# Editing an antibody Fv against a Thermocrinis PepSY domain-containing protein

The site on this PepSY domain-containing protein from Thermocrinis poses a mixed chemical problem. A helix and nearby strands and loops place aromatic rings beside arginines, a glutamine and a glutamate, so an antibody must cover hydrophobic surface while accommodating charges of both signs. All structures and outcomes here are computed predictions, not assay results.

Target sequence: MMSWMLGMLIVGYALASDTCTGVISAEDAIRYARQYVGEVKSVHLSKNRHGECYYRVRGTEGSAVVDARDGKLLRFYRKR

Starting Fv: VH: EVQLVESGGGLIQPGGSLRLSCAASGLTFRDWAMSWVRQAPGKGLEWVSVLHASGSTYYAGSVKGRFTISRDNSKNTLYLQMNSLRAEDTAVYYCARLGIVRGLDVWGQGTTVTVSS VL: DIQMTQSPSSLSASVGDRVTITCRASQSIGDYLNWYQQKPGKAPKLLIYAASSLQSGVPSRFSGSGSGTDFTLTISSLQPEDFATYYCQQVTLSLTVTFGPGTKVDIK

The two are predicted to dock like this:
């Protein structure tokens, strides 16, 4: 009984860990990205294959990828 | 219309302290990186410091450890706390809004700091 | 750290002349390079951003070019109101800034 319940908890935990938790709000991600992207057009929360969550913020002057935990700039793509 | 107005400049002796203010209007102040830039009499522009929207700070080597940039978002005001002032800190101090693409696109009128015995 | 140089340090030219100012970075900065005009007693004014993009309200006689380490500001037909000092400026992804030393333009 204990081993199958532990197996179910591990499977359930793995499925729950596919969501992003403990992240800054989308409003904060937009705010931190404005100095890079200008007027914001879209924001999207994503997870890489290592389980690390990030926001992609697209705006009039480019796109920014920021760490979803602290809003640190990871990558900037300037619009041409 | 975005406006930036510096204040707090004056005459101070070497080793003294002074706090500059920059009142901002016409923008969502907390969303922008803000920078201080100075210009000694007859000289070129020298970047001093930046404060990111996230709260991260960066300083020119000549002022690091002596100057502190900060802001009060409730007052739409940027500050520069200047300690251990030296004669070479004599300059007009400008605040400006900073973005990666547009650079320093909005400037204040400047406030003058004179450090002399 | 990145050093910026400008050439010439000063020049004199006549109204209608084509004026070229150069800026060089000590290492590649892509096109994160801006140009400013400063008149005596006034704050600097942004002219060109991203190496070649003209700021709103700036006359079309101003243009910028270059990428990497070598950049040029051109005034196609110098006007009396263009008497000023011109600065190039690089910006890093950390939003740190370095200015060039400036180029003073005098009208003959």

Numbering is sequential along each chain, and binder residues are labelled heavy or light. Initially, the heavy-chain loops meet the target's helix at R31, Y32, R34, Q35 and Y36, with CDR-H3 also reaching target E61, F76 and R78. The light chain contacts target Q35, Y36, L73, F76, R78 and R80. Each candidate is built from, and compared with, the running best.

## Light Y32D

Predicted binding verdict, light Y32D in the binder: greatly worsened. This CDR-L1 tyrosine packs against target F76, whereas the aspartate candidate has no reliable pose. A carboxylate may be a poor neighbour for that ring, though this is only an inference. The starting design stays.

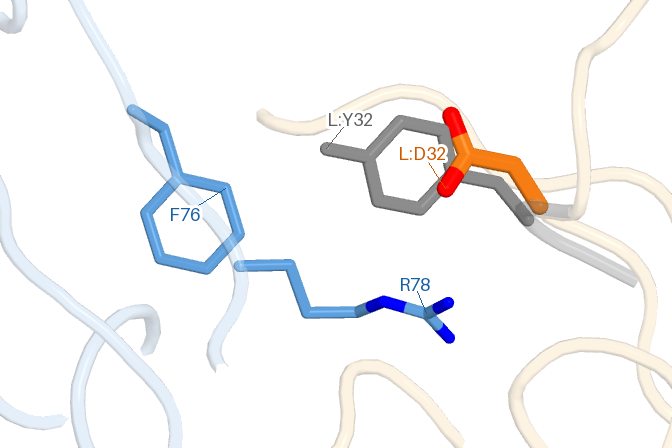
Light Y32D, overlaid on the earlier pose near target F76 and R78, with the old side chain gray, the new one orange and target residues blue. The close-ups each come from a single predicted structure, whose polar contacts are dashed; the discussion ignores those that don't recur across predictions.

## Heavy G99R

The verdict on heavy G99R is improved predicted binding. The CDR-H3 glycine only grazes target Q35, while arginine forms a salt bridge with E61 in a target loop. Supplying a long, positive side chain within reach of this carboxylate probably explains the gain. This candidate becomes the running best.

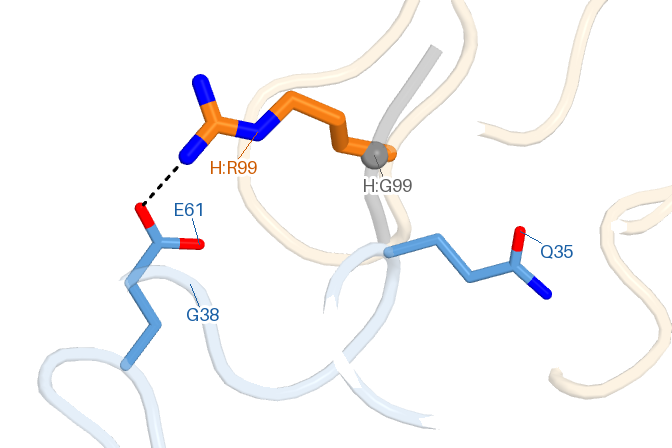
Heavy G99R with target Q35, G38 and E61.

## Heavy R102S/light Y32F

Once heavy R102S/light Y32F is made, the modelled interaction is severely undermined. Serine removes the CDR-H3 charge that pairs with target E61, and phenylalanine removes the hydroxyl from the ring lying against target F76. No trustworthy pose emerges, and the two effects cannot be separated. Neither edit is kept.

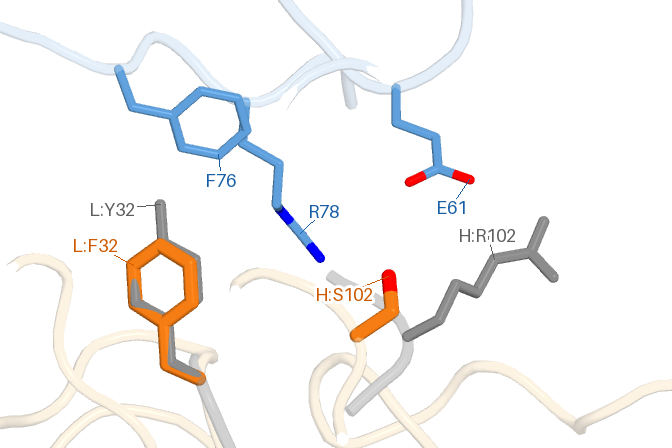
Heavy R102S/light Y32F, overlaid on the earlier pose, with target E61, F76 and R78.

## Heavy A33N/R102H

For heavy A33N/R102H, the predicted verdict is much worse binding. Heavy A33 in CDR-H1 rests against target Q35 and hydrogen-bonds to it through the backbone. Asparagine might crowd that contact, while the shorter, mostly neutral histidine is a poor substitute for arginine opposite target E61. With the pose uncertain, either could be responsible, and both are dropped.

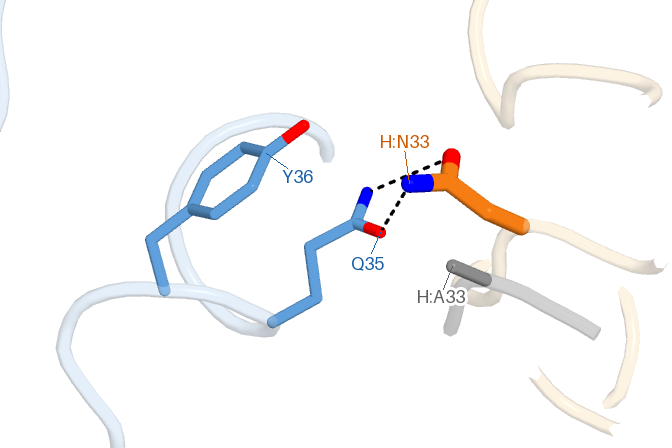
Heavy A33N beside target Q35 and Y36.

## Light D31S

The verdict on light D31S is sharply reduced predicted binding. The CDR-L1 aspartate forms a salt bridge with R78 on a target strand; serine makes no lasting contact. The pose shifts, and although heavy H52 gains a hydrogen bond to target Y36, heavy A33 and I100 lose contacts with target Q35. The charge pair thus appears to help position the whole Fv, and aspartate stays.

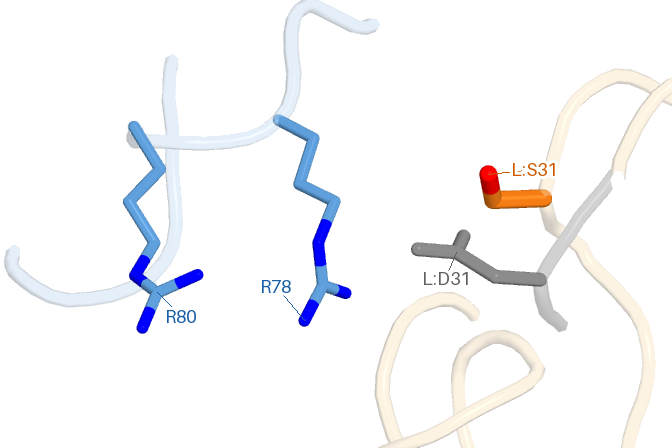
Light D31S with target R78 and R80.

## Light L95F

Once light L95F is made, the predicted interaction is greatly weakened. Both side chains pack from CDR-L3 against target Q35 and Y36. Elsewhere, heavy A53 loses target Y32 and heavy I100 loses target F76, while heavy H52 and light L93 gain packing. The rigid ring may fit less well than leucine and disturb its neighbours. The edit is discarded.

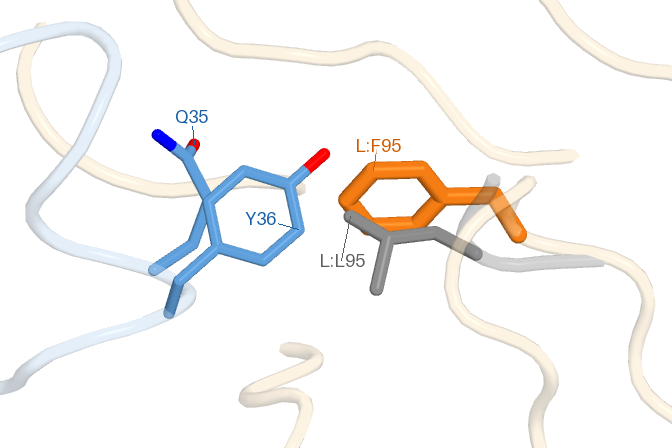
Light L95F against target Q35 and Y36.

## Heavy A53Y

Predicted binding verdict, heavy A53Y: far worse. This CDR-H2 alanine touches target Y32, and its backbone hydrogen-bonds to target R31 and Q35. With tyrosine, the binder cannot be placed with confidence. So close an approach to the helix probably leaves little room for a ring, and alanine is retained.

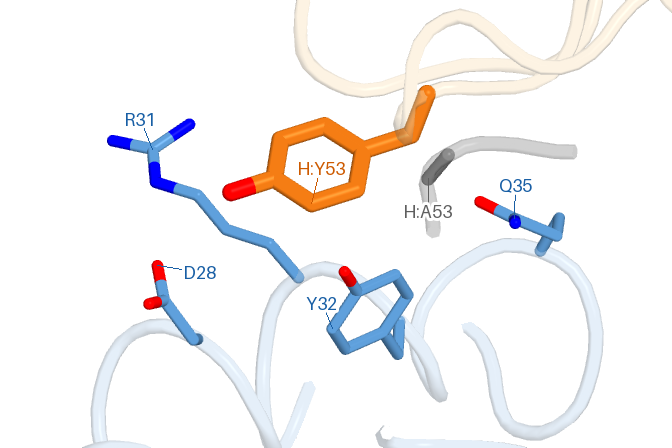
Heavy A53Y with target D28, R31, Y32 and Q35.

## Light L95H

The verdict on light L95H is much lower predicted binding. A polar ring replaces the leucine covering target Q35 and Y36, and no dependable pose results. Together with the phenylalanine result, this suggests that leucine's flexible, aliphatic shape suits the spot better than a ring. The running best stands.

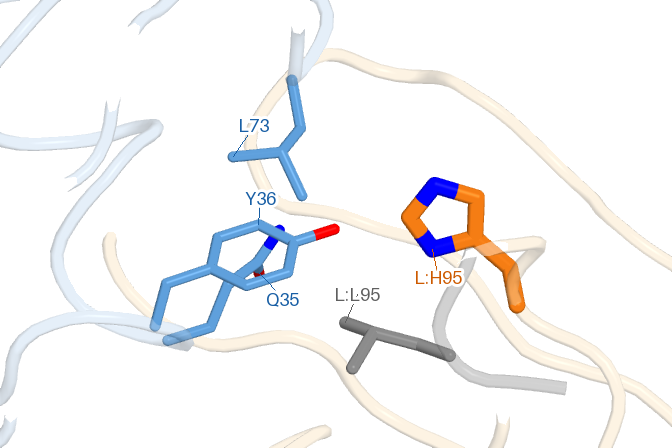
Light L95H, overlaid on the earlier pose, with target Q35, Y36 and L73.

## Light D31Y/L95V

Once light D31Y/L95V is made, the computed interaction deteriorates severely. Tyrosine cannot reproduce the salt bridge to target R78, and valine has less reach toward target Q35 and Y36. The pose is unresolved. Losing the charge might suffice, as light D31S suggests, so valine's own effect is unknown. Neither edit advances.

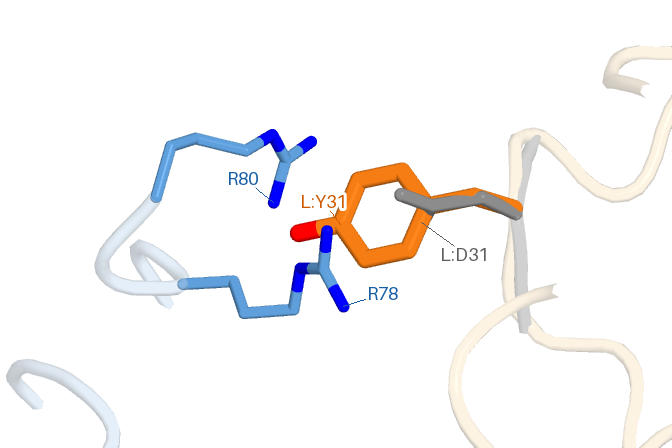
Light D31Y, overlaid on the earlier pose, with target R78 and R80.

## Heavy A53L/V101I

For heavy A53L/V101I, the predicted verdict is far poorer binding. Both edits enlarge contacting side chains: heavy A53 lies against the target helix, and heavy V101 in CDR-H3 packs against target E61, F76 and R78. Crowding at either is plausible, but no credible pose is available to show it. The pair is set aside.

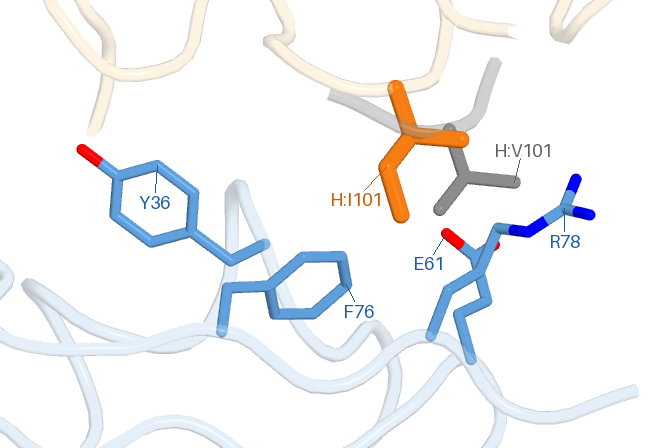
Heavy V101I among target Y36, E61, F76 and R78.

## Light L93N

The verdict on light L93N is greatly reduced predicted binding. The CDR-L3 leucine packs against target F76 and makes a backbone hydrogen bond to target Y36; asparagine merely brushes F76. Heavy H52 and S54 gain contacts, but heavy A33 and A53 lose interactions with target Q35, as does heavy D31 with target R34. A polar amide seems ill suited to this hydrophobic patch, and leucine stays.

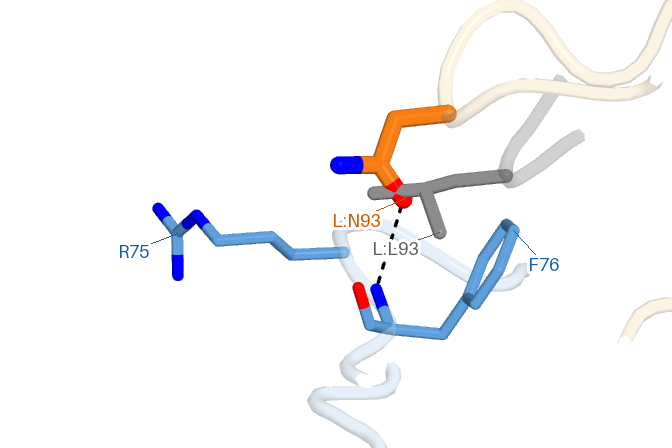
Light L93N near target R75 and F76, with the old binder overlaid on the new pose.

## Heavy F29I

Once heavy F29I is made, the predicted interaction is strengthened. Neither residue at this CDR-H1 position makes a persistent target contact, and heavy D31 loses its packing against target R34. The contacts do not explain the gain, although an effect on loop shape is conceivable. The edit joins heavy G99R in the running best.

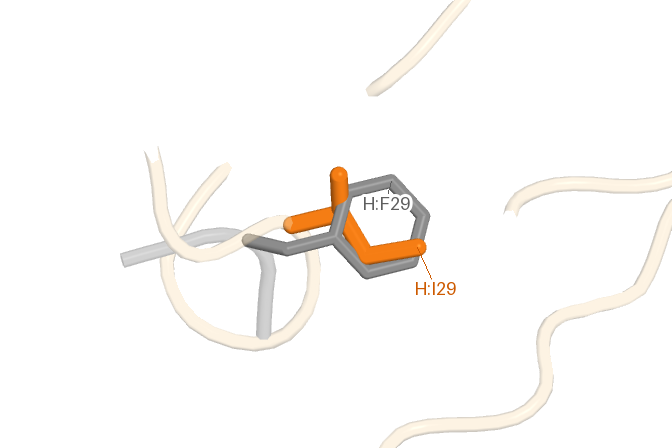
Heavy F29I, with no target residue near enough to be drawn.

## Heavy S54W

Predicted binding verdict, heavy S54W: worsened. The CDR-H2 serine touches only target Y32, whereas tryptophan also covers target Q35 and Y36. However, heavy H52 and A53 both lose hydrogen bonds to target Q35. The broader packing apparently fails to repay that disturbance, so serine is kept.

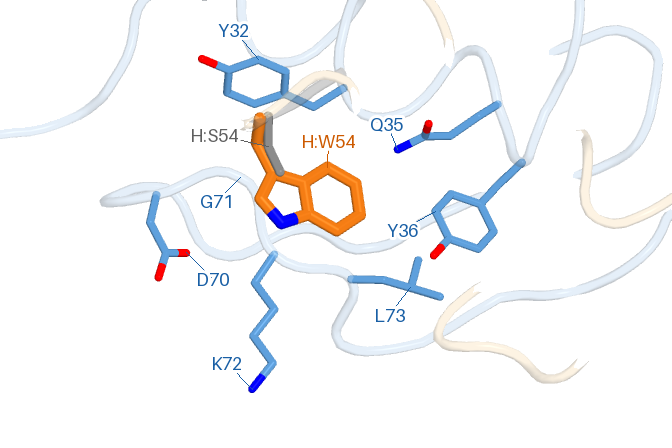
Heavy S54W with target Y32, Q35, Y36 and D70 through L73.

## Heavy A53L

The verdict on heavy A53L alone is much weaker predicted binding. Alanine's packing on target Y32 and backbone bond to target Q35 give way to an uncertain pose. Leucine is therefore damaging without heavy V101I and, like tyrosine, is probably too large here. The edit is rejected.

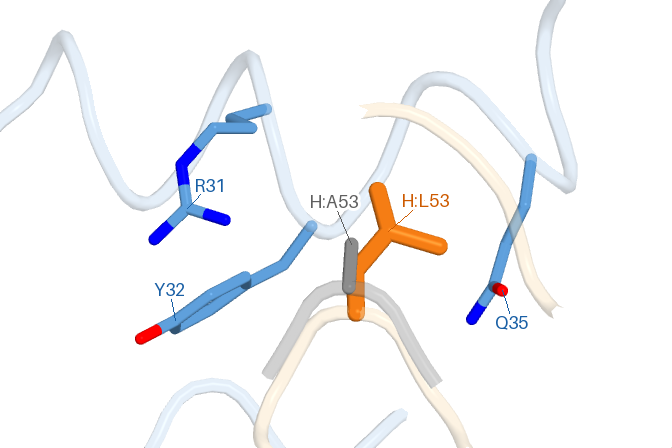
Heavy A53L beside target R31, Y32 and Q35.

## Heavy R99G

Once heavy R99G is made, the modelled interaction is undermined. The reversion trades the salt bridge to target E61 for a glancing contact with target Q35. New contacts from heavy D31 to target R31 and R34, and from heavy H52 to target Q35, do not compensate. This supports the value of the charge pair, and arginine remains.

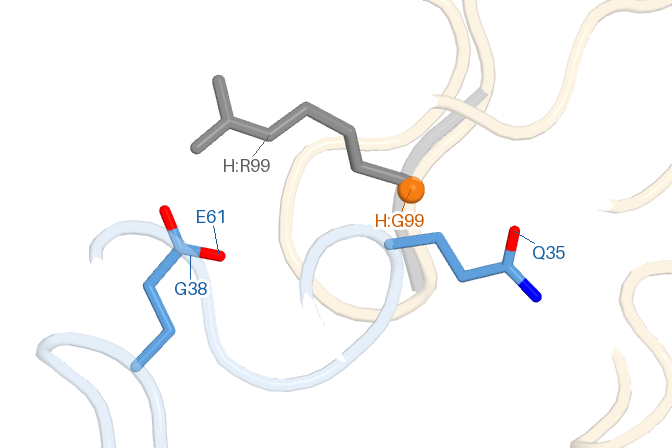
Heavy R99G with target Q35, G38 and E61.

## Heavy I100L/light Y32R

For heavy I100L/light Y32R, the predicted verdict is improved binding. Leucine preserves isoleucine's backbone-to-backbone hydrogen bond with target Q35 and its packing on target Y36 and F76. Arginine gives up the tyrosine's contact with F76 and makes no stable replacement, so a ring there is dispensable in this combination.

Light L93 moves from target F76 to L73 and loses its bond to target Y36, while heavy H52 loses its bond to target Q35. These contacts offer no clear explanation, and neither edit can be credited alone. Both enter the running best.

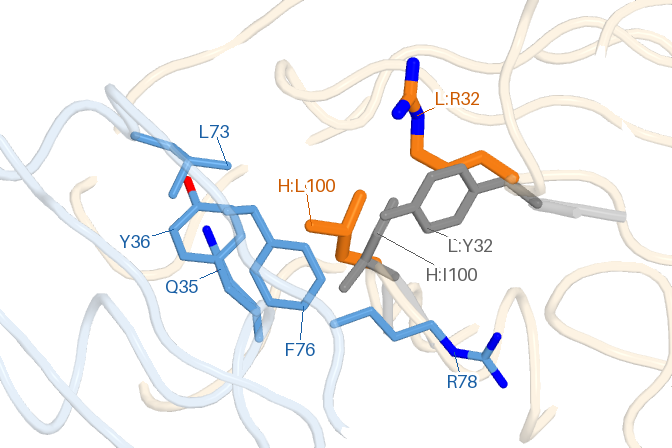
Heavy I100L/light Y32R with target Q35, Y36, L73, F76 and R78.

## Light S53W

The verdict on light S53W is essentially unchanged predicted binding. The CDR-L2 serine skims target R78, and tryptophan only skims target R78 and R80. Aromatic rings can stack against arginine, but this one seems too peripheral to benefit. The edit is not adopted.

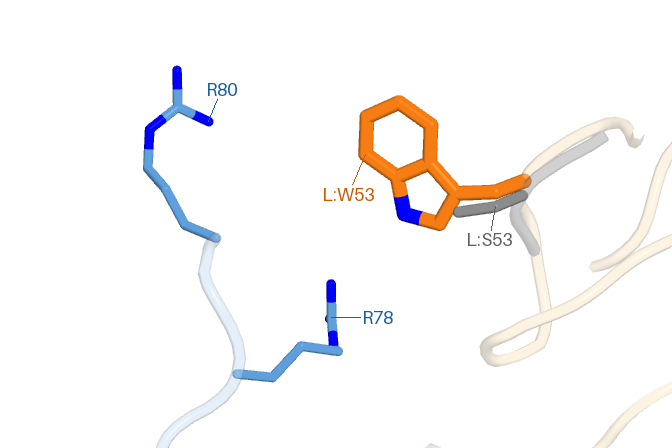
Light S53W near target R78 and R80.

## The resulting design and what the target favors

The overall best carries heavy F29I/G99R/I100L and light Y32R. Its modelled interface is confident, and its predicted binding is far better than that of the start.

Final Fv: VH: EVQLVESGGGLIQPGGSLRLSCAASGLTIRDWAMSWVRQAPGKGLEWVSVLHASGSTYYAGSVKGRFTISRDNSKNTLYLQMNSLRAEDTAVYYCARLRLVRGLDVWGQGTTVTVSS VL: DIQMTQSPSSLSASVGDRVTITCRASQSIGDRLNWYQQKPGKAPKLLIYAASSLQSGVPSRFSGSGSGTDFTLTISSLQPEDFATYYCQQVTLSLTVTFGPGTKVDIK

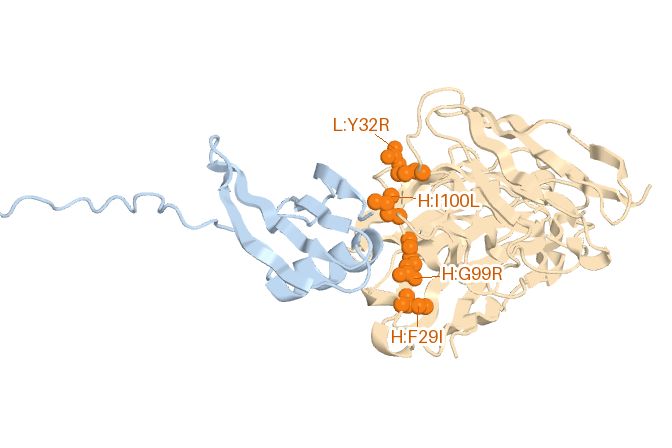
The final complex, with the target pale blue, the binder pale orange and side chains that differ from the start as orange spheres.

The predictions favor an interface centred on target Q35, held by backbone hydrogen bonds from heavy A33, A53 and L100. Around it, they favor aliphatic side chains: heavy L100 and V101 and light L93 and L95 together cover target Y36, L73 and F76. Charges are best matched with arginine at heavy 99 for target E61 and aspartate at light 31 for target R78; heavy D31 also pairs with target R34, though it is never varied. Heavy R102 is prudent to keep, but it is edited only in pairs and its salt bridge is absent from the final model.

The predictions argue against bulk at heavy 53 and 54, rings at light 95, a polar amide at light 93, aspartate at light 32 and loss of the charge at light 31. Extra packing appears to be a poor trade when it disturbs the hydrogen bonds around target Q35.